Biochemist: The target is a bacterial lipoprotein with a Yx(FWY)xxD motif.

Target sequence: MKTITAALAALLLSTAASFAAEAWKEAEVNGTKIYTDANGMTLYTYDKDEKGKTNCYDKCATNWPPLKAKAGAKADDEWSVVDRTDGTKMWAYDGKPVYTFIKDKKAGDVTGDGVAGVWHVVKAD

Starting minibinder: SIAEETMQEIRQSNQLAKQLEQQYKDQKLKQKLQKAQKLMQEFIKLYQQFKQLKQQGASKKERRKVMRQMRKVAAKLVKVQKEAIQILEELQ

Here is the predicted structure of the unmutated complex.
Amino acid sequence: MKTITAALAALLLSTAASFAAEAWKEAEVNGTKIYTDANGMTLYTYDKDEKGKTNCYDKCATNWPPLKAKAGAKADDEWSVVDRTDGTKMWAYDGKPVYTFIKDKKAGDVTGDGVAGVWHVVKAD
Amino acid sequence: SIAEETMQEIRQSNQLAKQLEQQYKDQKLKQKLQKAQKLMQEFIKLYQQFKQLKQQGASKKERRKVMRQMRKVAAKLVKVQKEAIQILEELQ
Repeated sequence: MKTITAALAALLLSTAASFAAEAWKEAEVNGTKIYTDANGMTLYTYDKDEKGKTNCYDKCATNWPPLKAKAGAKADDEWSVVDRTDGTKMWAYDGKPVYTFIKDKKAGDVTGDGVAGVWHVVKAD
Repeated sequence: SIAEETMQEIRQSNQLAKQLEQQYKDQKLKQKLQKAQKLMQEFIKLYQQFKQLKQQGASKKERRKVMRQMRKVAAKLVKVQKEAIQILEELQ
């Protein structure tokens, strides 16, 4: 009886399920391949961030929501996990933390590219 | 890496699936466990290809192609394993 219960738990493949469910997607906008979140919303980097460290908090993070990484999320080739000071985690691409932009209203919007000269779309090349 | 942890989980699950296949005679369960084992073997082959590409310094495009294949196989495997779990629960 305990063996069957343990067998059911061991068959769940929870890590494989997390691996199969990407938090990002590739999309093409105006002939350029970019990265988006799972809903198709464009991802951006912030020049004032450091490799593996976000400096975007408070109003910055309100306007540019971090791409959240679930607790237990692990690095995945070009994608890594960055800790935030509130204990939450976010994704980084090539070590650069990534964000969406609140003024983008639908999939395919790239209105955050070039904002303040420090926000840039994440290209998937 | 999550791919390496997935690989470790799959190796453990494959051993259990073989044991359950020998223990139970239900044809629906056996068919699901056999399909799961084939998908696990496919994932293992893809994972080795991915590791070889990383070791060789292969391009991002080449690595992404294999990684996408690994994710597709993992998704199929998760579905088949959930079906096997449902059958196993019904046999209780």

Structural biologist: All structures and binding effects here are computed predictions, not experimental findings.

Biochemist: The first round is p.Lys61Arg, in the binder's third helix, where the lysine has no steady target contact. Would it be worth keeping?

Structural biologist: Not especially; predicted binding barely changes. Arginine forms a salt bridge with target Asp125, but exposed ion pairs often add little. The starting design stays.

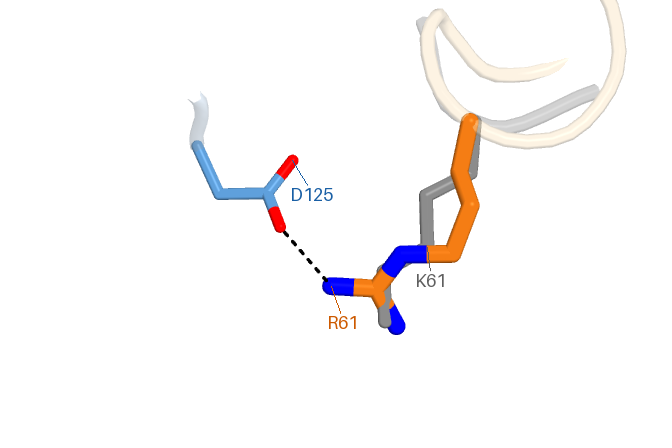
Close-up of p.Lys61Arg with target Asp125, showing the old side chain in gray, the new one in orange and target residues in blue. Only one of the repeated predictions is pictured each time, with dashes for its possible hydrogen bonds; the text goes by what most predictions agree on, which may be fewer bonds.

Biochemist: In the binder's first helix, Ala3 touches target Phe19. Does binding survive p.Ala3Ile intact?

Structural biologist: Yes, and it is predicted to improve greatly. Isoleucine meets the same ring, probably covering it with more hydrophobic surface, while binder Thr6 and Met67 lose touch with it. This becomes the best design so far.

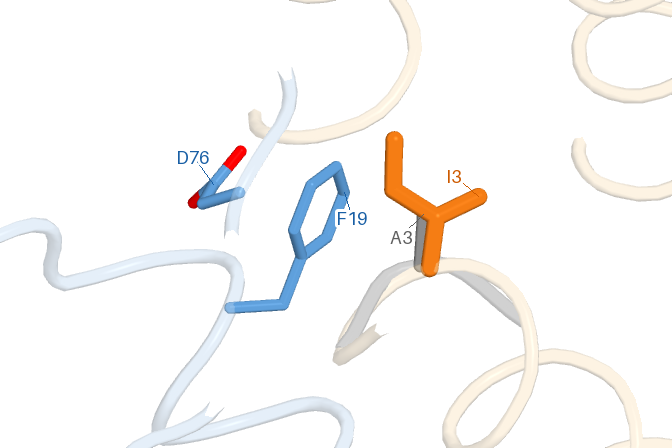
The p.Ala3Ile site with target Phe19 and Asp76.

Biochemist: Binder Gln81, in the third helix, lies against target Leu11 and Leu13. Which binds more tightly, the p.Gln81Phe variant or the best design so far?

Structural biologist: Neither; they look equivalent in the predictions. Phenylalanine touches the same leucines, but binder Leu20 and Ile85 lose target Leu11, perhaps cancelling any gain. Glutamine stays.

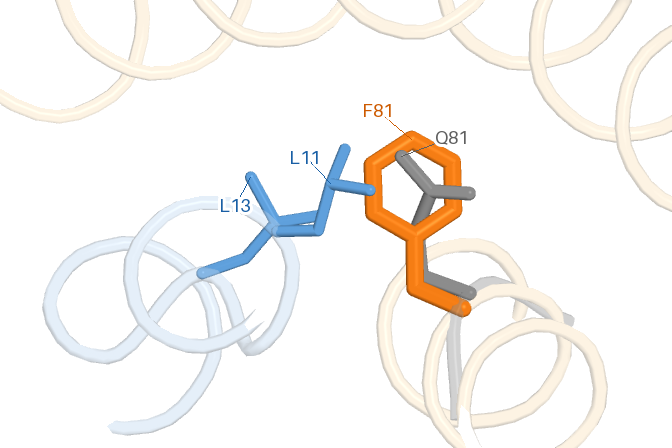
The p.Gln81Phe site with target Leu11 and Leu13.

Biochemist: Phe50, in the binder's second helix, rests against target Asp77, in a loop. Is p.Phe50Arg worth adopting?

Structural biologist: No, predicted binding declines sharply. Arginine pairs with Asp77, but binder Ile2 loses its backbone hydrogen bond to target Ala75. The ring may support the local packing in a way a charge cannot.

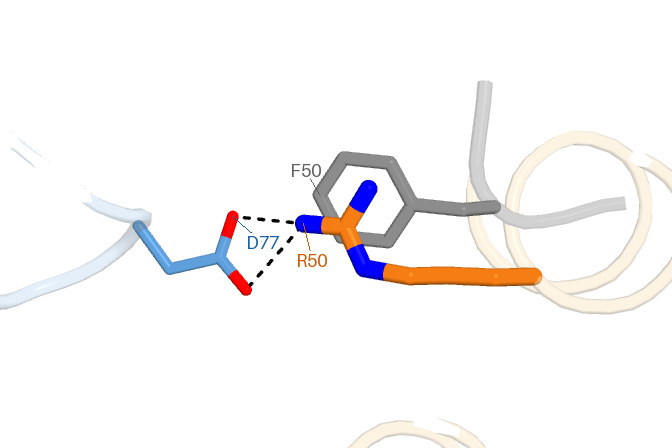
The p.Phe50Arg site with target Asp77.

Biochemist: Glu5, in the binder's first helix, makes a salt bridge with target Lys74. Does binding hold up under p.Glu5Asp?

Structural biologist: Yes, and the prediction improves. Aspartate keeps the bridge, and binder Lys60 gains one with target Glu78. A shorter side chain may lose less freedom on pairing, though the contacts don't settle it. The edit carries forward.

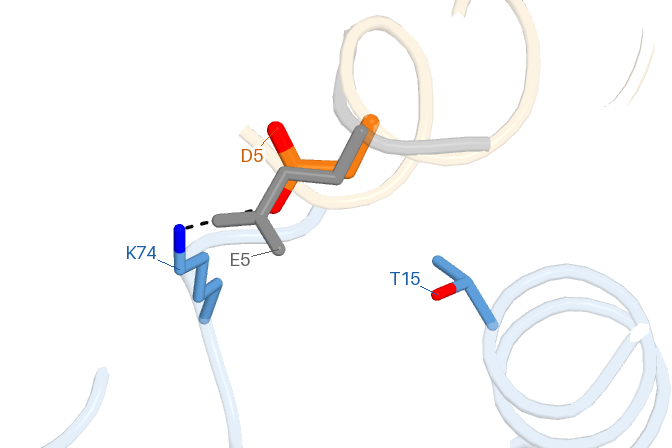
The p.Glu5Asp site with target Thr15 and Lys74.

Biochemist: Next come p.Asp5Asn, p.Arg64His and p.Ile85Glu together. Asp5 pairs with target Lys74. In the third helix, Arg64 hydrogen-bonds to target Tyr35, Tyr93 and the Ala124 backbone, and Ile85 touches target Leu8, Leu11 and Leu12. Does this variant or the best design so far bind more tightly?

Structural biologist: The best design so far, by a wide predicted margin. Asn5 loses the salt bridge. His64 keeps Tyr35 but trades its other partners for Glu78 and Asp125. Glu85 loses Leu12 and puts a charge among leucines. Any of these could be responsible.

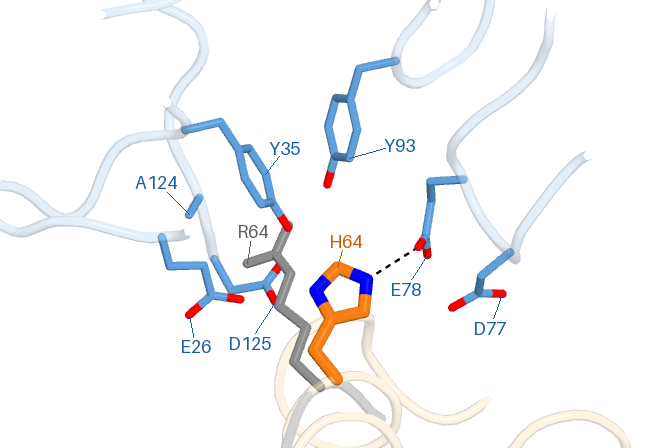
The p.Arg64His site with target residues including Tyr35, Glu78, Tyr93 and Asp125.

Biochemist: Would p.Arg64Ala alone be worth keeping, at that same position facing the target's tyrosines?

Structural biologist: No, predicted binding falls steeply. Alanine only grazes target Glu26 and Tyr35, and the hydrogen bonds vanish. Arginine's reach and hydrogen-bond donors seem to matter here.

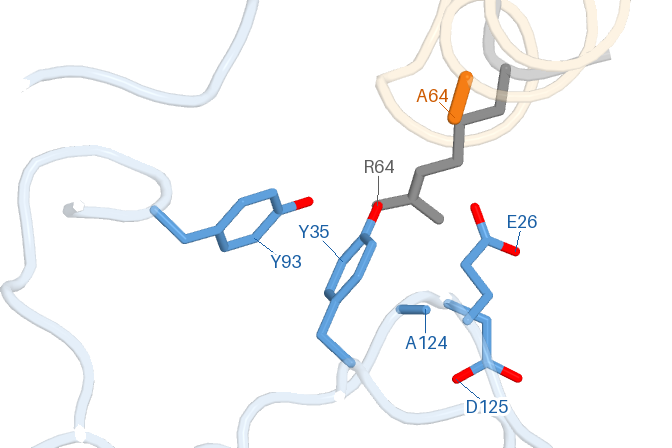
The p.Arg64Ala site with target residues including Glu26, Tyr35 and Tyr93.

Biochemist: Binder Arg71, also in the third helix, bridges to target Glu22 and Asp76, touches Phe19 and Ala20, and hydrogen-bonds to the Phe19 backbone. Does binding survive p.Arg71Pro?

Structural biologist: No, it weakens greatly in the model. Proline still touches Phe19 and Glu22 but makes none of those polar bonds, and it probably strains the helix too.

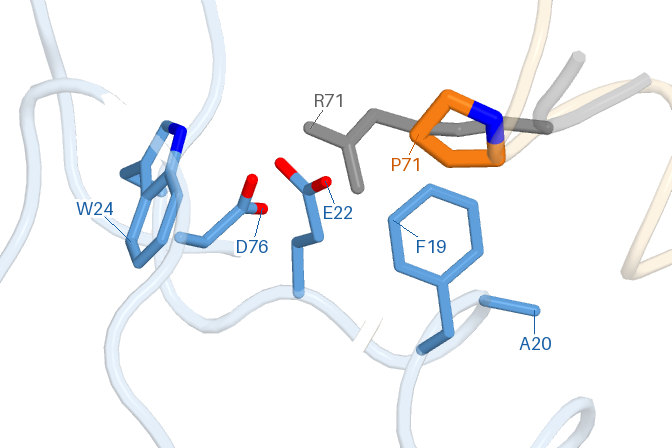
The p.Arg71Pro site with target residues including Phe19, Glu22 and Asp76.

Biochemist: Now p.Lys61Arg returns, on the binder carrying Ile3 and Asp5, where Lys61 still has no steady partner. Which version binds more tightly?

Structural biologist: Neither; the predictions are about level. This time arginine finds no lasting partner either, suggesting the earlier bridge was incidental.

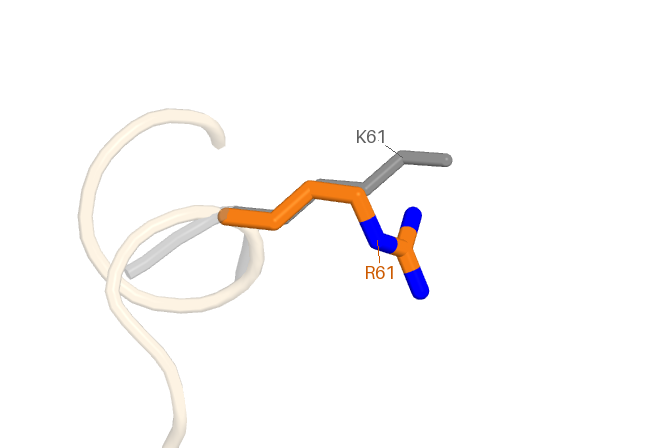
The p.Lys61Arg site, with no target residue close enough to draw.

Biochemist: Leu91, near the end of the binder's third helix, makes no steady target contact. Is p.Leu91Ile worth adopting?

Structural biologist: Not especially; computed binding hardly moves. Isoleucine also stays clear of the target, which probably explains the indifference. Leucine remains.

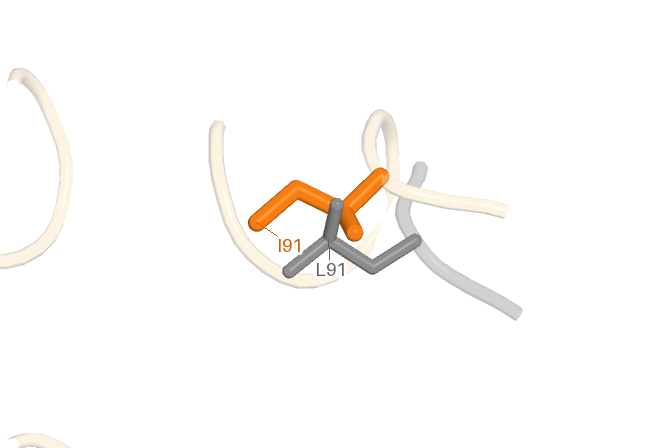
The p.Leu91Ile site, with no target residue close enough to draw.

Biochemist: This round combines p.Leu16Val, p.Met67Leu and p.Gln81Asn. First-helix Leu16 touches target Ala7, Ala10 and Leu11. In the third helix, Met67 touches target Asp77, and Gln81 target Leu11 and Leu13. Does binding come through intact?

Structural biologist: Yes, and it is predicted to improve. Val16 gives up Leu11, Leu67 adds Phe19, and Asn81 adds a hydrogen bond to the Leu11 backbone. Binder Ser13 also bonds to the target's Ala10 backbone, and binder Lys54 pairs with Asp77. The fit may be closer, but no single edit can take the credit. All three enter the best design so far.

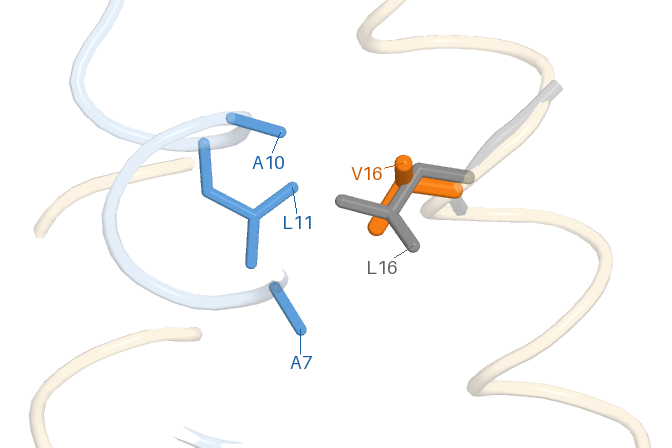
The p.Leu16Val site with target Ala7, Ala10 and Leu11.

Biochemist: Ala74, in the binder's third helix, sits against target Phe19. Which binds more tightly, the p.Ala74Phe variant or the best design so far?

Structural biologist: The best design so far, and the predicted gap is large. The new ring also reaches target Leu13, Ala16 and Ala17, but binder Glu9 loses its hydrogen bond to the target's Ser14 backbone. Despite the extra contacts, the bulk probably crowds a tight space.

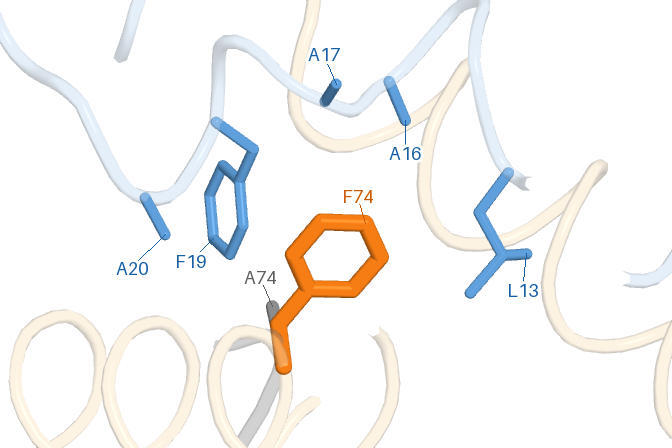
The p.Ala74Phe site with target Leu13, Ala16, Ala17, Phe19 and Ala20.

Biochemist: Thr6, in the binder's first helix, touches target Ala16. Would p.Thr6Tyr be worth keeping?

Structural biologist: No, predicted binding drops sharply. Tyrosine adds contacts with target Leu13 and Phe19, but binder Glu9 loses its bond to the Ala16 backbone, and binder Val78 loses target Ala17. The ring seems to wedge the partners apart.

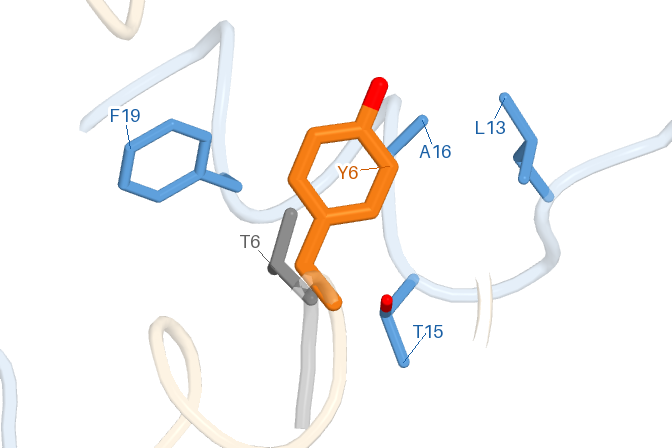
The p.Thr6Tyr site with target Leu13, Thr15, Ala16 and Phe19.

Biochemist: Does binding survive p.Thr6His, at that same spot beside target Ala16?

Structural biologist: No, it is predicted to weaken greatly. The binder's placement is too uncertain to read contacts from, though the outcome fits a site with little room for a ring.

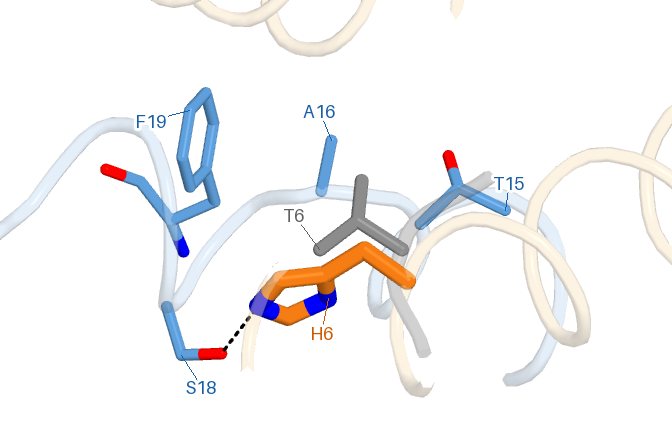
The p.Thr6His site with target Thr15, Ala16, Ser18 and Phe19.

Biochemist: Consider p.Lys60His, p.Arg64Trp and p.Leu77Phe, all in the binder's third helix. Lys60 touches target Glu78 and pairs with Asp94, Arg64 bonds to target Tyr35, Tyr93 and Glu78, and Leu77 touches target Leu13. How does this variant compare with the best design so far?

Structural biologist: Its predicted binding is far weaker. His60 bonds to Tyr35 but loses Asp94, Trp64 merely lies against target Glu26, and Phe77 keeps Leu13. Losing Arg64 could be enough, given the alanine result, but the other edits may contribute.

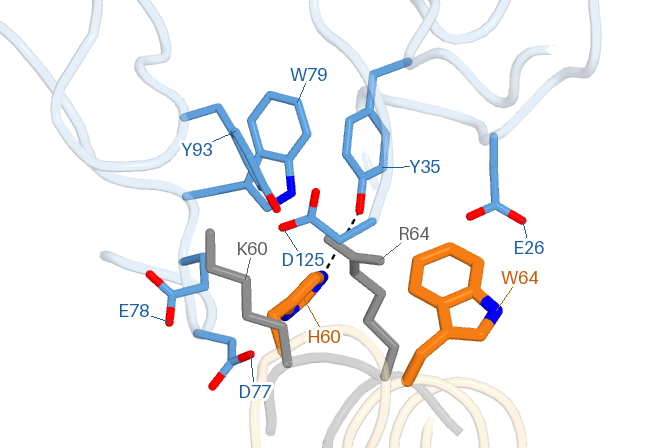
The p.Arg64Trp and p.Lys60His sites with target residues including Glu26, Tyr35, Glu78 and Tyr93.

Biochemist: Back at binder Ala74, against target Phe19, is p.Ala74Ser worth adopting?

Structural biologist: No, computed binding declines greatly. Serine touches Phe19 and Ala20, but the binder shifts, and its Glu9 loses hydrogen bonds to the backbone of target Ser14 and Thr15. Taken with the phenylalanine result, this suggests the position needs to be both small and nonpolar.

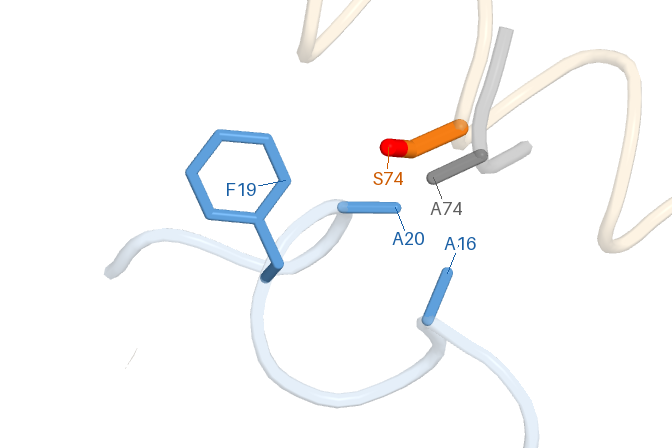
The p.Ala74Ser site with target Ala16, Phe19 and Ala20.

Biochemist: Now p.Asp5Glu, p.Arg71Lys and p.Asn81Gln. Asp5 pairs with target Lys74, Arg71 with target Glu22 and Asp76, and Arg71 and Asn81 bond to the backbone of target Phe19 and Leu11, respectively. Does binding stay intact?

Structural biologist: No, it weakens in the predictions. Glu5 and Lys71 keep their salt bridges, but both backbone bonds disappear. That may be the cost, although reversing the earlier gain at position 5 could also account for it.

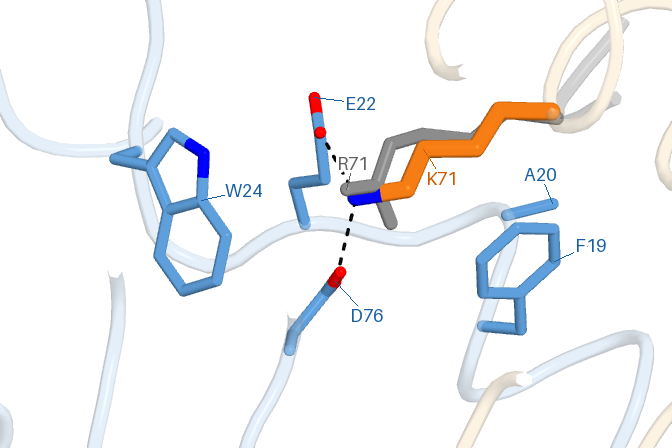
The p.Arg71Lys site with target residues including Phe19, Glu22 and Asp76.

Biochemist: Lys54, in the binder's second helix, pairs with target Asp77. Which binds more tightly, the p.Lys54Arg variant or the best design so far?

Structural biologist: Neither; they are predicted to be about equal. Arginine makes no steady contact, so that bridge seems dispensable, perhaps because binder Arg63 also pairs with Asp77. Lysine stays.

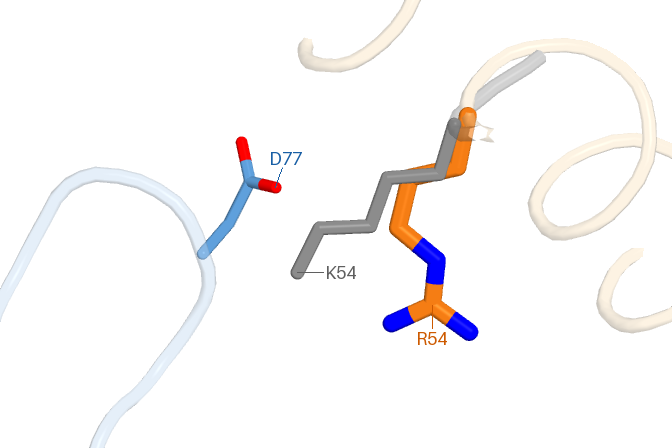
The p.Lys54Arg site with target Asp77.

Biochemist: Arg68, in the binder's third helix, forms a salt bridge with target Glu26, on a strand. Would p.Arg68Thr be worth keeping?

Structural biologist: Not especially; predicted binding is little changed. Threonine has no lasting target partner, so this bridge probably adds little too. The edit is not carried forward.

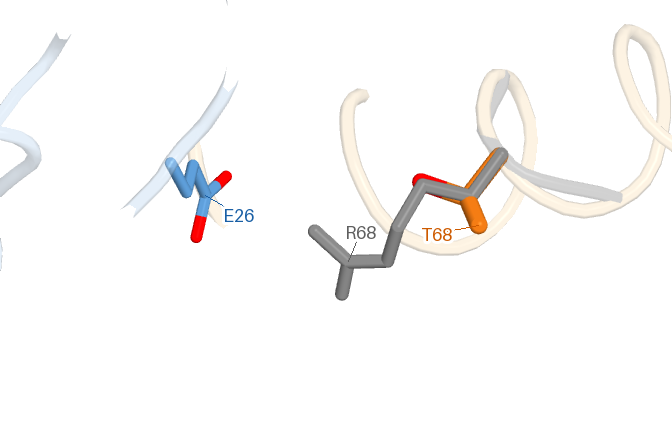
The p.Arg68Thr site with target Glu26.

Biochemist: Which design comes out best overall?

Structural biologist: The one carrying p.Ala3Ile, p.Glu5Asp, p.Leu16Val, p.Met67Leu and p.Gln81Asn. It is predicted to bind far better than the start, with a confidently modelled interface.

Final sequence: SIIEDTMQEIRQSNQVAKQLEQQYKDQKLKQKLQKAQKLMQEFIKLYQQFKQLKQQGASKKERRKVLRQMRKVAAKLVKVNKEAIQILEELQ

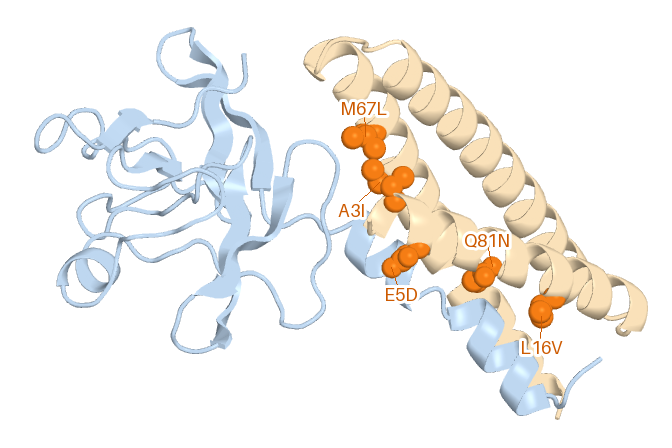
The whole final complex, with the target pale blue, the binder pale orange and side chains that differ from the start as orange spheres.

Biochemist: So what does this target want from a binder?

Structural biologist: The predictions favor close hydrophobic cover for its helical N-terminal stretch. Binder Ile3, Phe43, Leu67, Met70 and Ala74 surround target Phe19, with Ile3 the clearest single gain, while binder Val16, Leu20, Val78, Ile85 and Leu88 line the target's leucines and alanines. Binder Glu9 and Asn81 hydrogen-bond to that stretch's backbone, though neither bond is tested in isolation.

They also favor arginine at binder position 64, reaching the target's tyrosines, and at 71, beside target Glu22 and Asp76. Aspartate suits binder position 5, opposite target Lys74, and phenylalanine suits 50, against target Asp77. Binder positions 54, 61, 68 and 91 look tolerant of the edits tried.

They argue against rings at binder position 6, bulk or polarity at 74, proline at 71, and trading Phe50 for a charge. An added contact or salt bridge is not enough to improve predicted binding, particularly when nearby backbone hydrogen bonds are lost.